Biochemist: The target is a DM13 domain-containing protein from Cyanophyceae.

Target sequence: MKLKSLAIFSTTALLLASCVGGTPSSQSSVPEASPTPAVSTETPMAQDIKPSGDFVAGEHPTQGMVRVVTENGQRYLDFDEAFKTDEGPDLFVLLHREQTPKSYQADNYVNLGELQQVSGTQRYAIPAEVNLADFGSVVIWCRQFNATFGYAALGT

Starting nanobody, numbered sequentially along the chain: QVQLVETGGGLVQPGGSLRLSCTASGFTYSKTKDNWVRQAPGKGLEWLSSITVETGRILYADSVKGRFTISRDNAKNTLYLQMNSLQPDDTAVYFCAKAVDQDPNDVEIYWGQGTQVTVSS

Folding the sequences together gives this model.
């Protein structure tokens, strides 16, 4: 049995004490855009709103913005040019069910692949079977040490 | 039985150098990321450097970049950390760790027992 949160990395346990204050809810009023007019082409995310969020620090300084983009029927996570985090081993980009990630059991996230670079624009394909409504954040995760480098709560 | 053993720690004056070694036994080098990590008194673990054995890719934490150099001797099954320009805040127990990277959704990590480095005038 291999536990991702085996806490063998205990580093997160010790350092996680400082990882308080995750991003609050994005319950701000997204205007309801489900009126009768069927003319709207794509109002799935309400009035132009694509899921997006700003990265905040977890255990490491992390900044920049991420948003969901659709091109030719394929969905992507796009990091903007301001994206930056620390160097670390074994960094992955996750879609996580929680808005503030607290644990990394396999059913709490979808792994989108290794972080391509610690700064700058980059793009990650979202598998077609993923229902984005089930996920609350994008996370930069050190798998090897079970550390949350930073995360972005996704807003609507 | 897998064993990782660190050696080369000790007492050194500020500005000095040490070379740490980590010898693995009972361990197959297929797809691992080899790491140096330290724990200062009363602090959490701090990752310092890694080398991906399959590709040779090397990474450093910003705090040690330019002062520390990671390397391997594959024939001796030994991982090294050359530490230069040591300062009192480099005082810590230094661990080698091997992360077995054969399952994209899981990782198994093996730790050495650590070697003490003390930088003091």
């Amino acid at each position: 049995m291999k536990l991702k949160s085996l806490a063998i990395f205990s580093t997160t346990a010790l350092l996680l004490a400082s990882c308080v204050g995750g991003t609050p809810s994005s319950q701000s009023s997204v205007p309801e855009a489900s009126p009768t007019p069927a003319v709207s082409t794509e109002t799935p995310m309400a009035q132009d709103i694509k899921p997006s969020g700003d990265f905040v620090a977890g255990e490491h300084p992390t900044q920049g913005m991420v948003r969901v983009v659709t091109e030719n029927g394929q969905r992507y996570l796009d990091f903007d040019e301001a994206f930056k985090t620390d160097e670390g081993p074994d960094l992955f980009v996750l879609l996580h069910r929680e808005q503030t990630p607290k644990s990394y059991q396999a059913d709490n996230y979808v792994n989108l692949g290794e972080l391509q670079q610690v700064s700058g624009t980059q793009r990650y394909a979202i598998p077609a079977e993923v229902n984005l409504a089930d996920f609350g954040s994008v996370v930069i995760w050190c798998r090897q040490f079970n550390a949350t480098f930073g995360y972005a709560a996704l807003g609507t | 039985q897998v064993q990782l053993v660190e050696t080369g720690g000790g007492l050194v004056q500020p500005g000095g150098s040490l070379r740490l070694s980590c010898t693995a036994s009972g361990f197959t080098y297929s797809k691992t990321k080899d790491n140096w990590v330290r724990q200062a008194p009363g602090k959490g673990l701090e990752w310092l450097s890694s080398i991906t054995v399959e590709t040779g890719r090397i990474l450093y934490a910003d705090s040690v970049k330019g002062r520390f150099t990671i390397s391997r001797d594959n024939a001796k099954n030994t991982l090294y950390l050359q530490m230069n320009s040591l300062q009192p805040d480099d005082t810590a127990v230094y661990f080698c760790a091997k992360a077995v990277d054969q399952d994209p959704n899981d990782v198994e990590i093996y730790w050495g027992q650590g070697t003490q480095v003390t930088v003091s005038s």

Structural biologist: All the structures and binding outcomes here are computed predictions, not measurements.

Biochemist: Following N35Y+D106W+E108K, how does binding compare with our starting baseline?

Structural biologist: It is predicted to be far worse. Binder N35 hydrogen-bonds to target Q144, while D106 only grazes target R143 and E108 has no steady partner. Tyrosine may disrupt that hydrogen bond, but the mutant cannot be placed reliably.

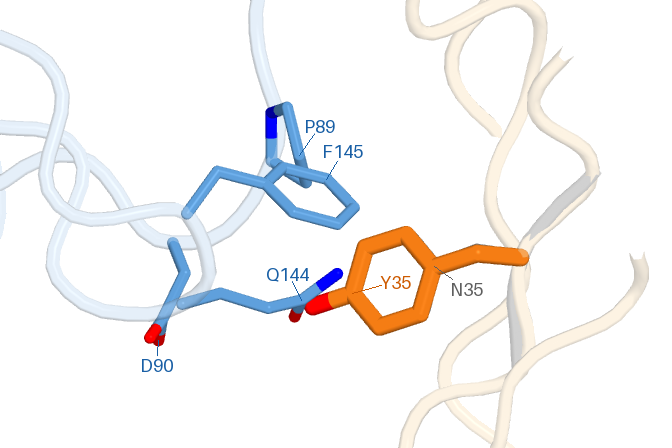
N35Y is overlaid on the baseline pose near target Q144 and F145, with the old side chain gray, the new one orange and target residues blue. These views use one predicted model apiece and draw its polar contacts as dashes; the text follows the consensus of the predictions, so the two can differ.

Biochemist: Would ordering L59N+I109D give me a better binder?

Structural biologist: No, a far worse one is predicted, with no dependable pose. Binder L59 only brushes target E87 to P89, but I109 in CDR3 rests against target Q144 and F145. A charge beside that aromatic ring is plausibly costly.

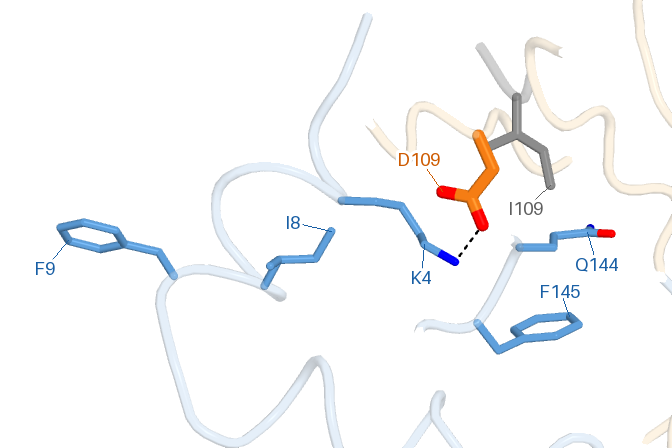
I109D is shown with target Q144 and F145.

Biochemist: Rate S50I+D101W+V107D: helps, hurts, or neutral?

Structural biologist: It hurts badly in the prediction, leaving the pose uncertain. Binder S50 skims target P89, while D101 forms a salt bridge with target R143 and V107 leans on that same arginine. Changing both partners may be too disruptive.

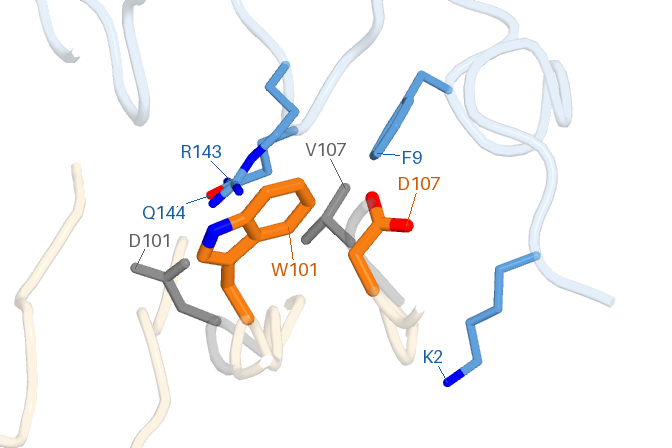
D101W+V107D is overlaid on the baseline pose near target R143 and Q144.

Biochemist: What would you expect from K33N+N35Y?

Structural biologist: Expect much weaker binding. These CDR1 edits replace K33, which forms salt bridges with target D90 and E114, and N35, the partner of target Q144. Losing those polar links may explain why no convincing pose emerges.

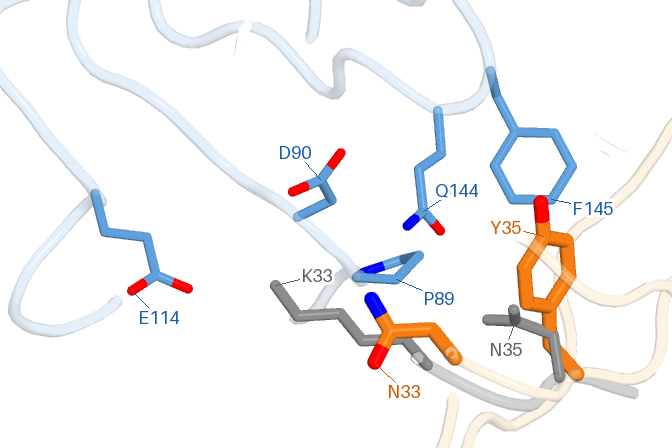
K33N+N35Y is shown with target D90, E114 and Q144.

Biochemist: How does A99H+D101P compare with the baseline?

Structural biologist: Modelled binding is far worse, again without a trustworthy pose. Histidine may crowd target Q144, where binder A99 sits, and proline cannot keep D101's salt bridge to target R143.

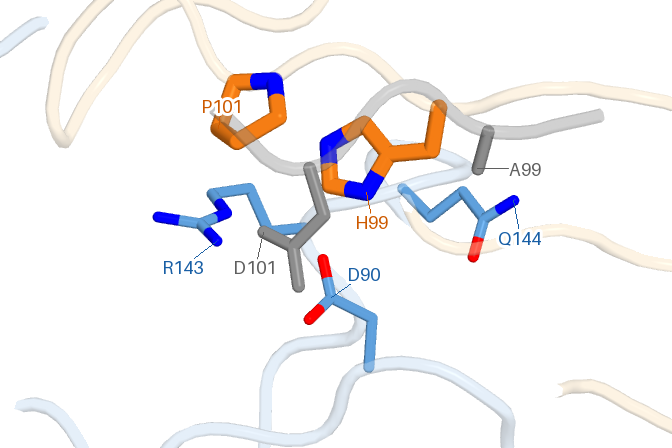
A99H+D101P is shown with target D90, R143 and Q144.

Biochemist: Would V107A give me a better binder?

Structural biologist: Yes, it is predicted to, and it becomes the baseline. Alanine still lies against target R143, and binder L45 gains contact with target F9. The smaller side chain may let CDR3 settle more comfortably.

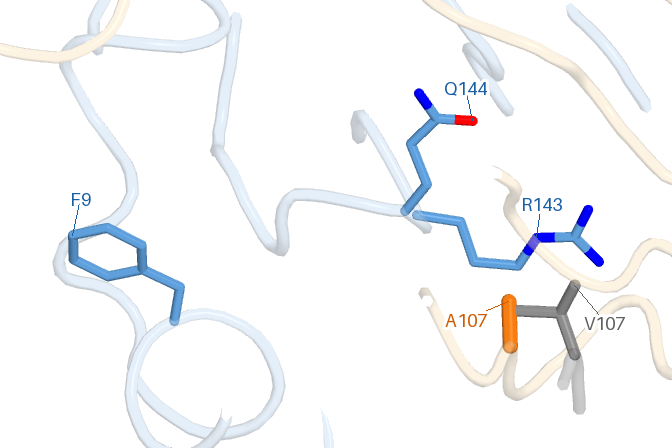
V107A is shown with target F9, R143 and Q144.

Biochemist: Does Q102L+I109V help, hurt, or neither?

Structural biologist: It is computed to be neutral, so the baseline stays. Binder position 102 has no steady partner either way, and 109 trades target F145 for Q144. The pose moves, and binder K65 loses its salt bridge to target E87, without evident net cost.

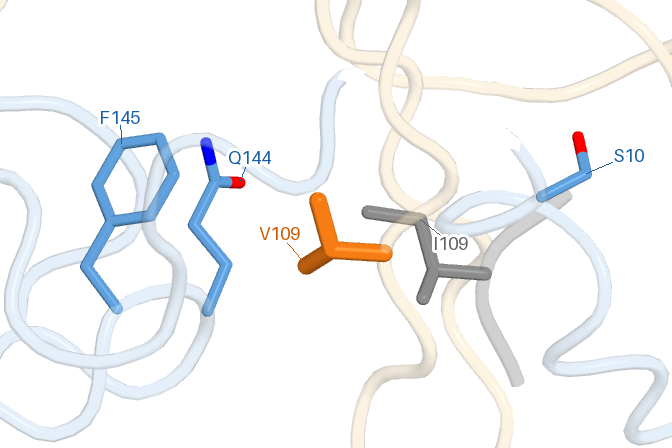
I109V is shown with target S10, Q144 and F145.

Biochemist: What should I expect from K33Y+D103Y?

Structural biologist: Expect much weaker binding. In a shifted pose, binder Y33 reaches target R143 and Q144 but lacks lysine's salt bridges. Binder Y103 loses the backbone hydrogen bond that D103 makes to target R143. Either loss could matter.

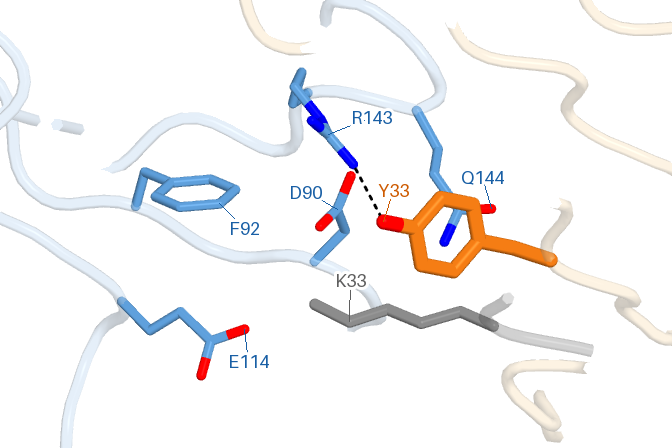
K33Y is shown with target D90, E114, R143 and Q144.

Biochemist: Following Q102L+P104I, how does binding compare?

Structural biologist: It is predicted to be better, and both edits join the baseline. Binder I104 keeps proline's backbone hydrogen bonds to target N111 and R143 and adds packing against target F92 and N111. The pose shifts, dropping binder L45's contact and K65's salt bridge. Binder L102 still has no steady partner, so the hydrophobic contact at 104 is the likelier cause, though it is not isolated.

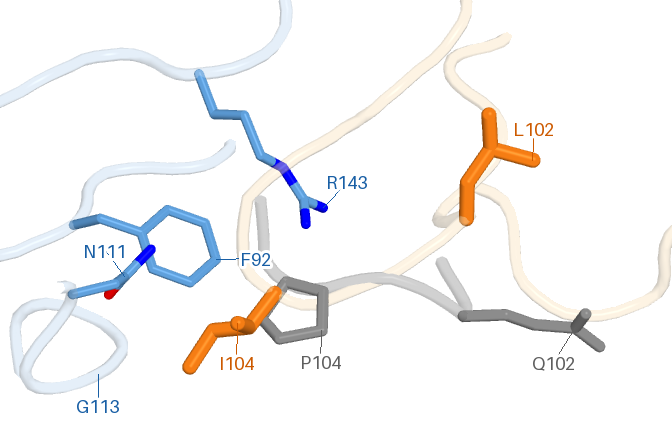
Q102L+P104I is shown with target F92, N111 and R143.

Biochemist: Would ordering L59D+I104W improve on what I have?

Structural biologist: No, predicted binding is far worse. Binder W104 extends its contacts to target L112 and G113 as the pose moves, but D59 puts a negative charge beside target E87, where leucine was packing. Repulsion, excess bulk or both may outweigh the added contact.

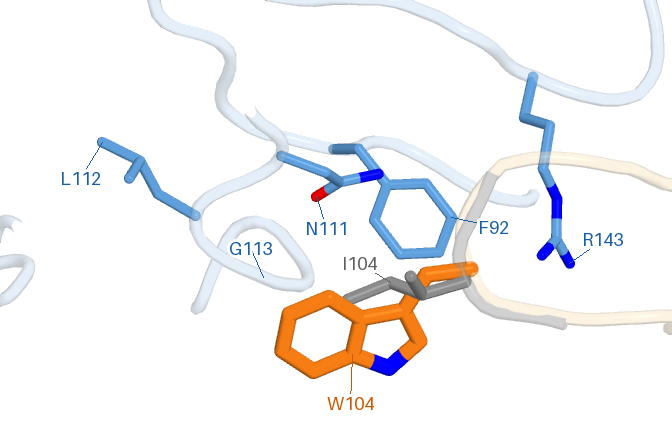
I104W is shown with target F92, N111, L112 and G113.

Biochemist: How do you rate N35T+Y110R?

Structural biologist: It hurts predicted binding. Binder T35 retains the hydrogen bond to target Q144, but R110 gives up tyrosine's packing against target I8. Target Q144 also exchanges binder A107 for I109. The lost packing may be responsible, though threonine could contribute.

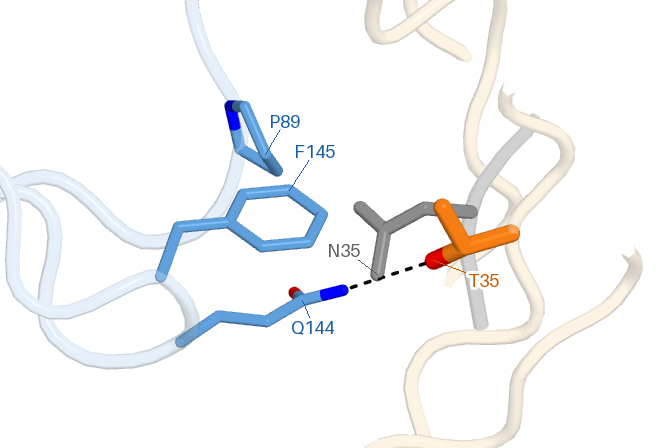
N35T is shown with target P89, Q144 and F145.

Biochemist: What would you expect with K33E+A107G?

Structural biologist: Expect far weaker binding. Binder E33 faces target D90 with a like charge instead of a salt bridge, and G107 loses alanine's contacts with target R143 and Q144. The pose changes, and binder D101 and D103 lose their bonds to target R143. Both edits plausibly contribute.

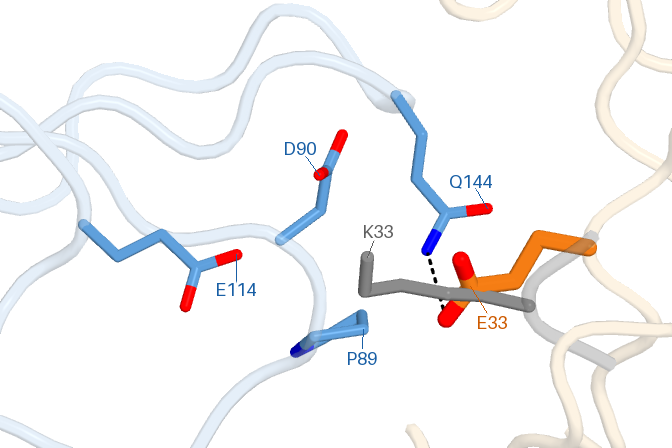
K33E is shown with target D90, E114 and Q144.

Biochemist: How does I109V alone compare?

Structural biologist: It binds comparably in the prediction, so the baseline keeps isoleucine. The contact again moves from target F145 to Q144, suggesting that this position tolerates a slightly shorter hydrophobic side chain.

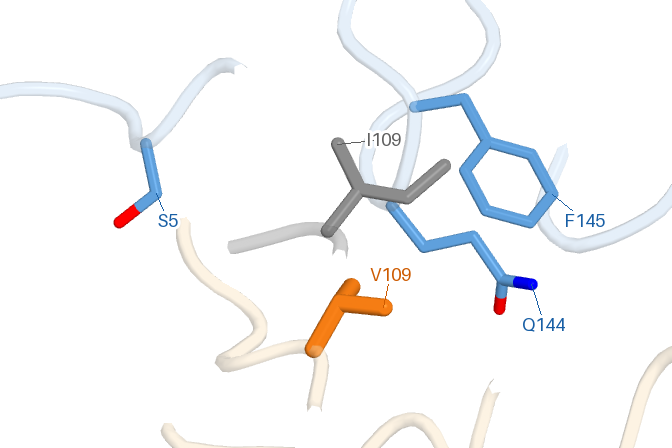
I109V is shown with target S5, Q144 and F145.

Biochemist: Would D103Y alone give me a better binder?

Structural biologist: No, a far worse one is predicted. The backbone hydrogen bond to target R143 survives, so the local contact does not explain it. The effect may be indirect: the pose shifts, binder K33 stops packing against target D90, and binder A107 leaves target Q144.

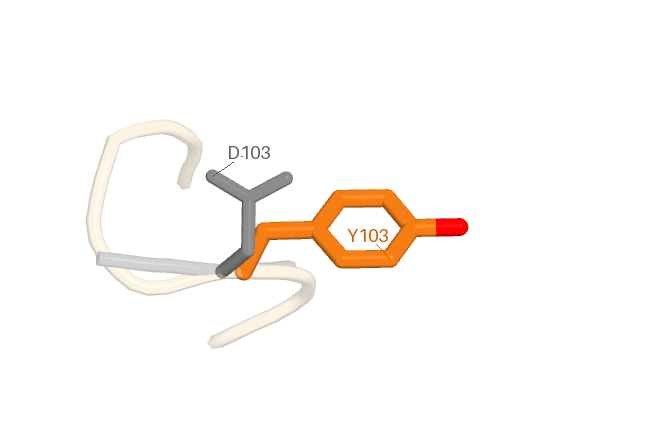
D103Y is shown with no target residue near enough to draw.

Biochemist: Is I104Y+Y110N helpful, harmful, or neutral?

Structural biologist: Very harmful, by prediction. Binder Y104 still meets target F92 and N111, but in an altered pose it trades the backbone hydrogen bond with N111 for a bond to target G113's backbone. Binder N110 loses the contact with target I8. Bulk at 104 or lost packing at 110 could be the cause.

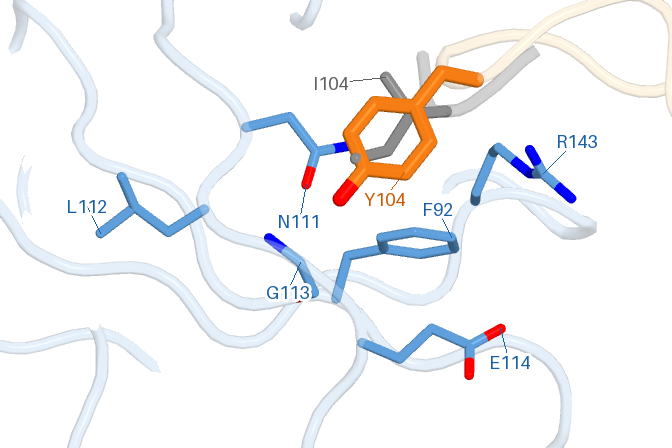
I104Y is shown with target F92, N111, G113 and R143.

Biochemist: What should I expect from A107Y?

Structural biologist: Expect much weaker binding. Tyrosine keeps alanine's packing against target R143 and Q144 and adds hydrogen bonds to their backbone, so the contacts alone do not explain the drop. Since alanine also beats valine, I infer that space here is tight.

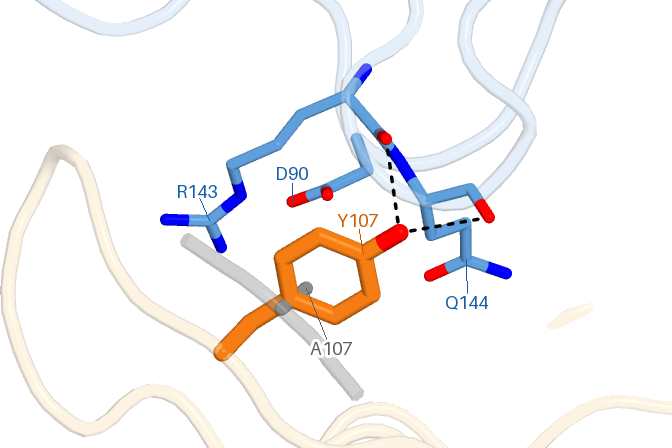
A107Y is shown with target D90, R143 and Q144.

Biochemist: Following D101Y+N105G+E108R, how does binding compare?

Structural biologist: It is computed to be far worse. Binder Y101 contacts target D90, R143 and Q144, but the salt bridges from D101 to target R143 and from E108 to target K4 disappear. Glycine also loses N105's packing against target Y109 and hydrogen bond to target N111. The pose moves, and no single edit can be blamed.

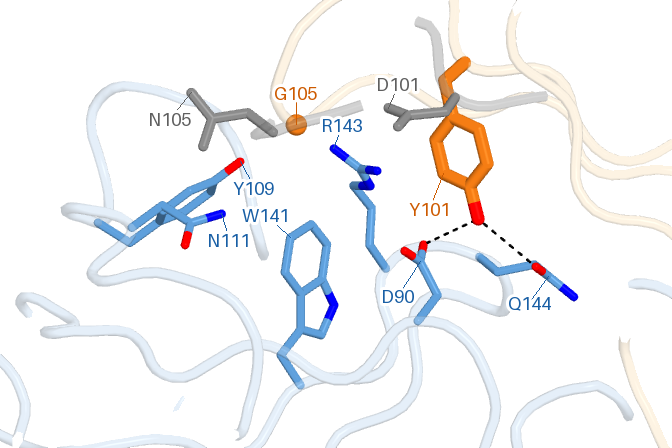
D101Y+N105G is shown with target D90, Y109, N111 and R143.

Biochemist: Would ordering S30T+K33R+A99S give me a better binder?

Structural biologist: Yes, a better one is predicted, and all three edits are kept. Binder R33 retains the salt bridge to target D90 and loses the one to E114, but adds packing and a hydrogen bond with target Q144. Binder S99 touches that glutamine as alanine did, position 30 has no steady partner either way, and binder D101 gains packing against target R143. Arginine's reach may explain the gain, although the edits are not separated.

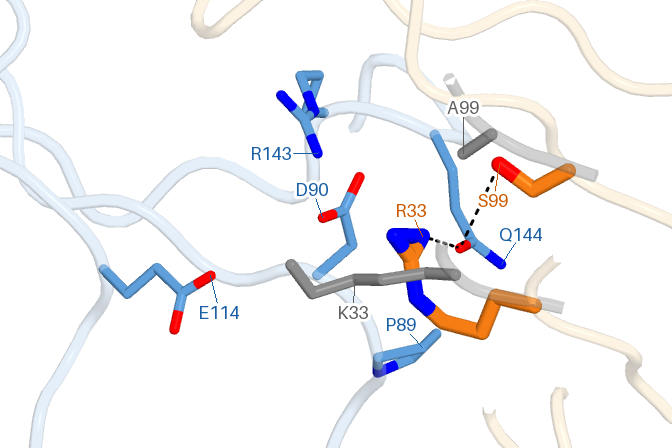
K33R+A99S is shown with target D90, E114, R143 and Q144.

Biochemist: Which design is best overall?

Structural biologist: The one carrying S30T+K33R+A99S+Q102L+P104I+V107A, predicted to bind far better than the start, with a confidently modelled interface.

Its sequence: QVQLVETGGGLVQPGGSLRLSCTASGFTYTKTRDNWVRQAPGKGLEWLSSITVETGRILYADSVKGRFTISRDNAKNTLYLQMNSLQPDDTAVYFCAKSVDLDINDAEIYWGQGTQVTVSS

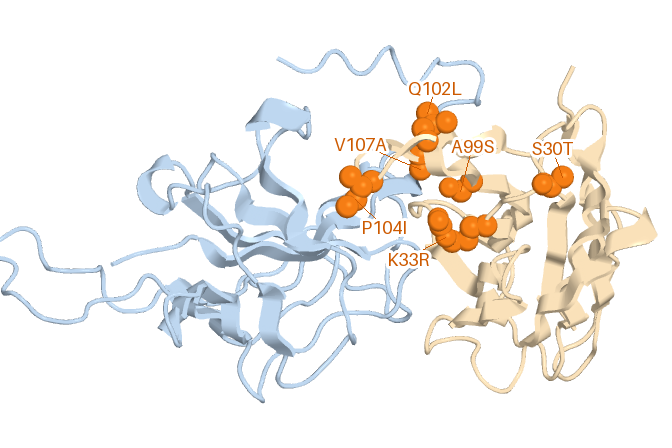
The whole complex shows the target in pale blue and the binder in pale orange, with side chains changed from the start as orange spheres.

Biochemist: What does this target want from a binder?

Structural biologist: The predictions favor a close fit around target R143, Q144 and F145, in a helix. They favor a positive side chain at binder 33 for target D90, asparagine at 35 for target Q144, and aspartates at 101 and 103, which engage target R143 through a salt bridge and a backbone hydrogen bond respectively. Small residues suit binder 99 and 107. Target F145 takes hydrophobic partners: binder V37, W47, W111 and I109, where valine is tolerated. Nearby, binder I104 covers target F92, and binder N105 hydrogen-bonds to target Y109 and N111.

The clearest things to avoid are tyrosines at binder 103 and 107, each predicted to be damaging alone. Combined edits also argue, less directly, against losing the positive charge at 33, acids at 59 or 109, aromatics at 35, 101 or 104, and replacing binder Y110. Extra contacts do not by themselves mean better predicted binding.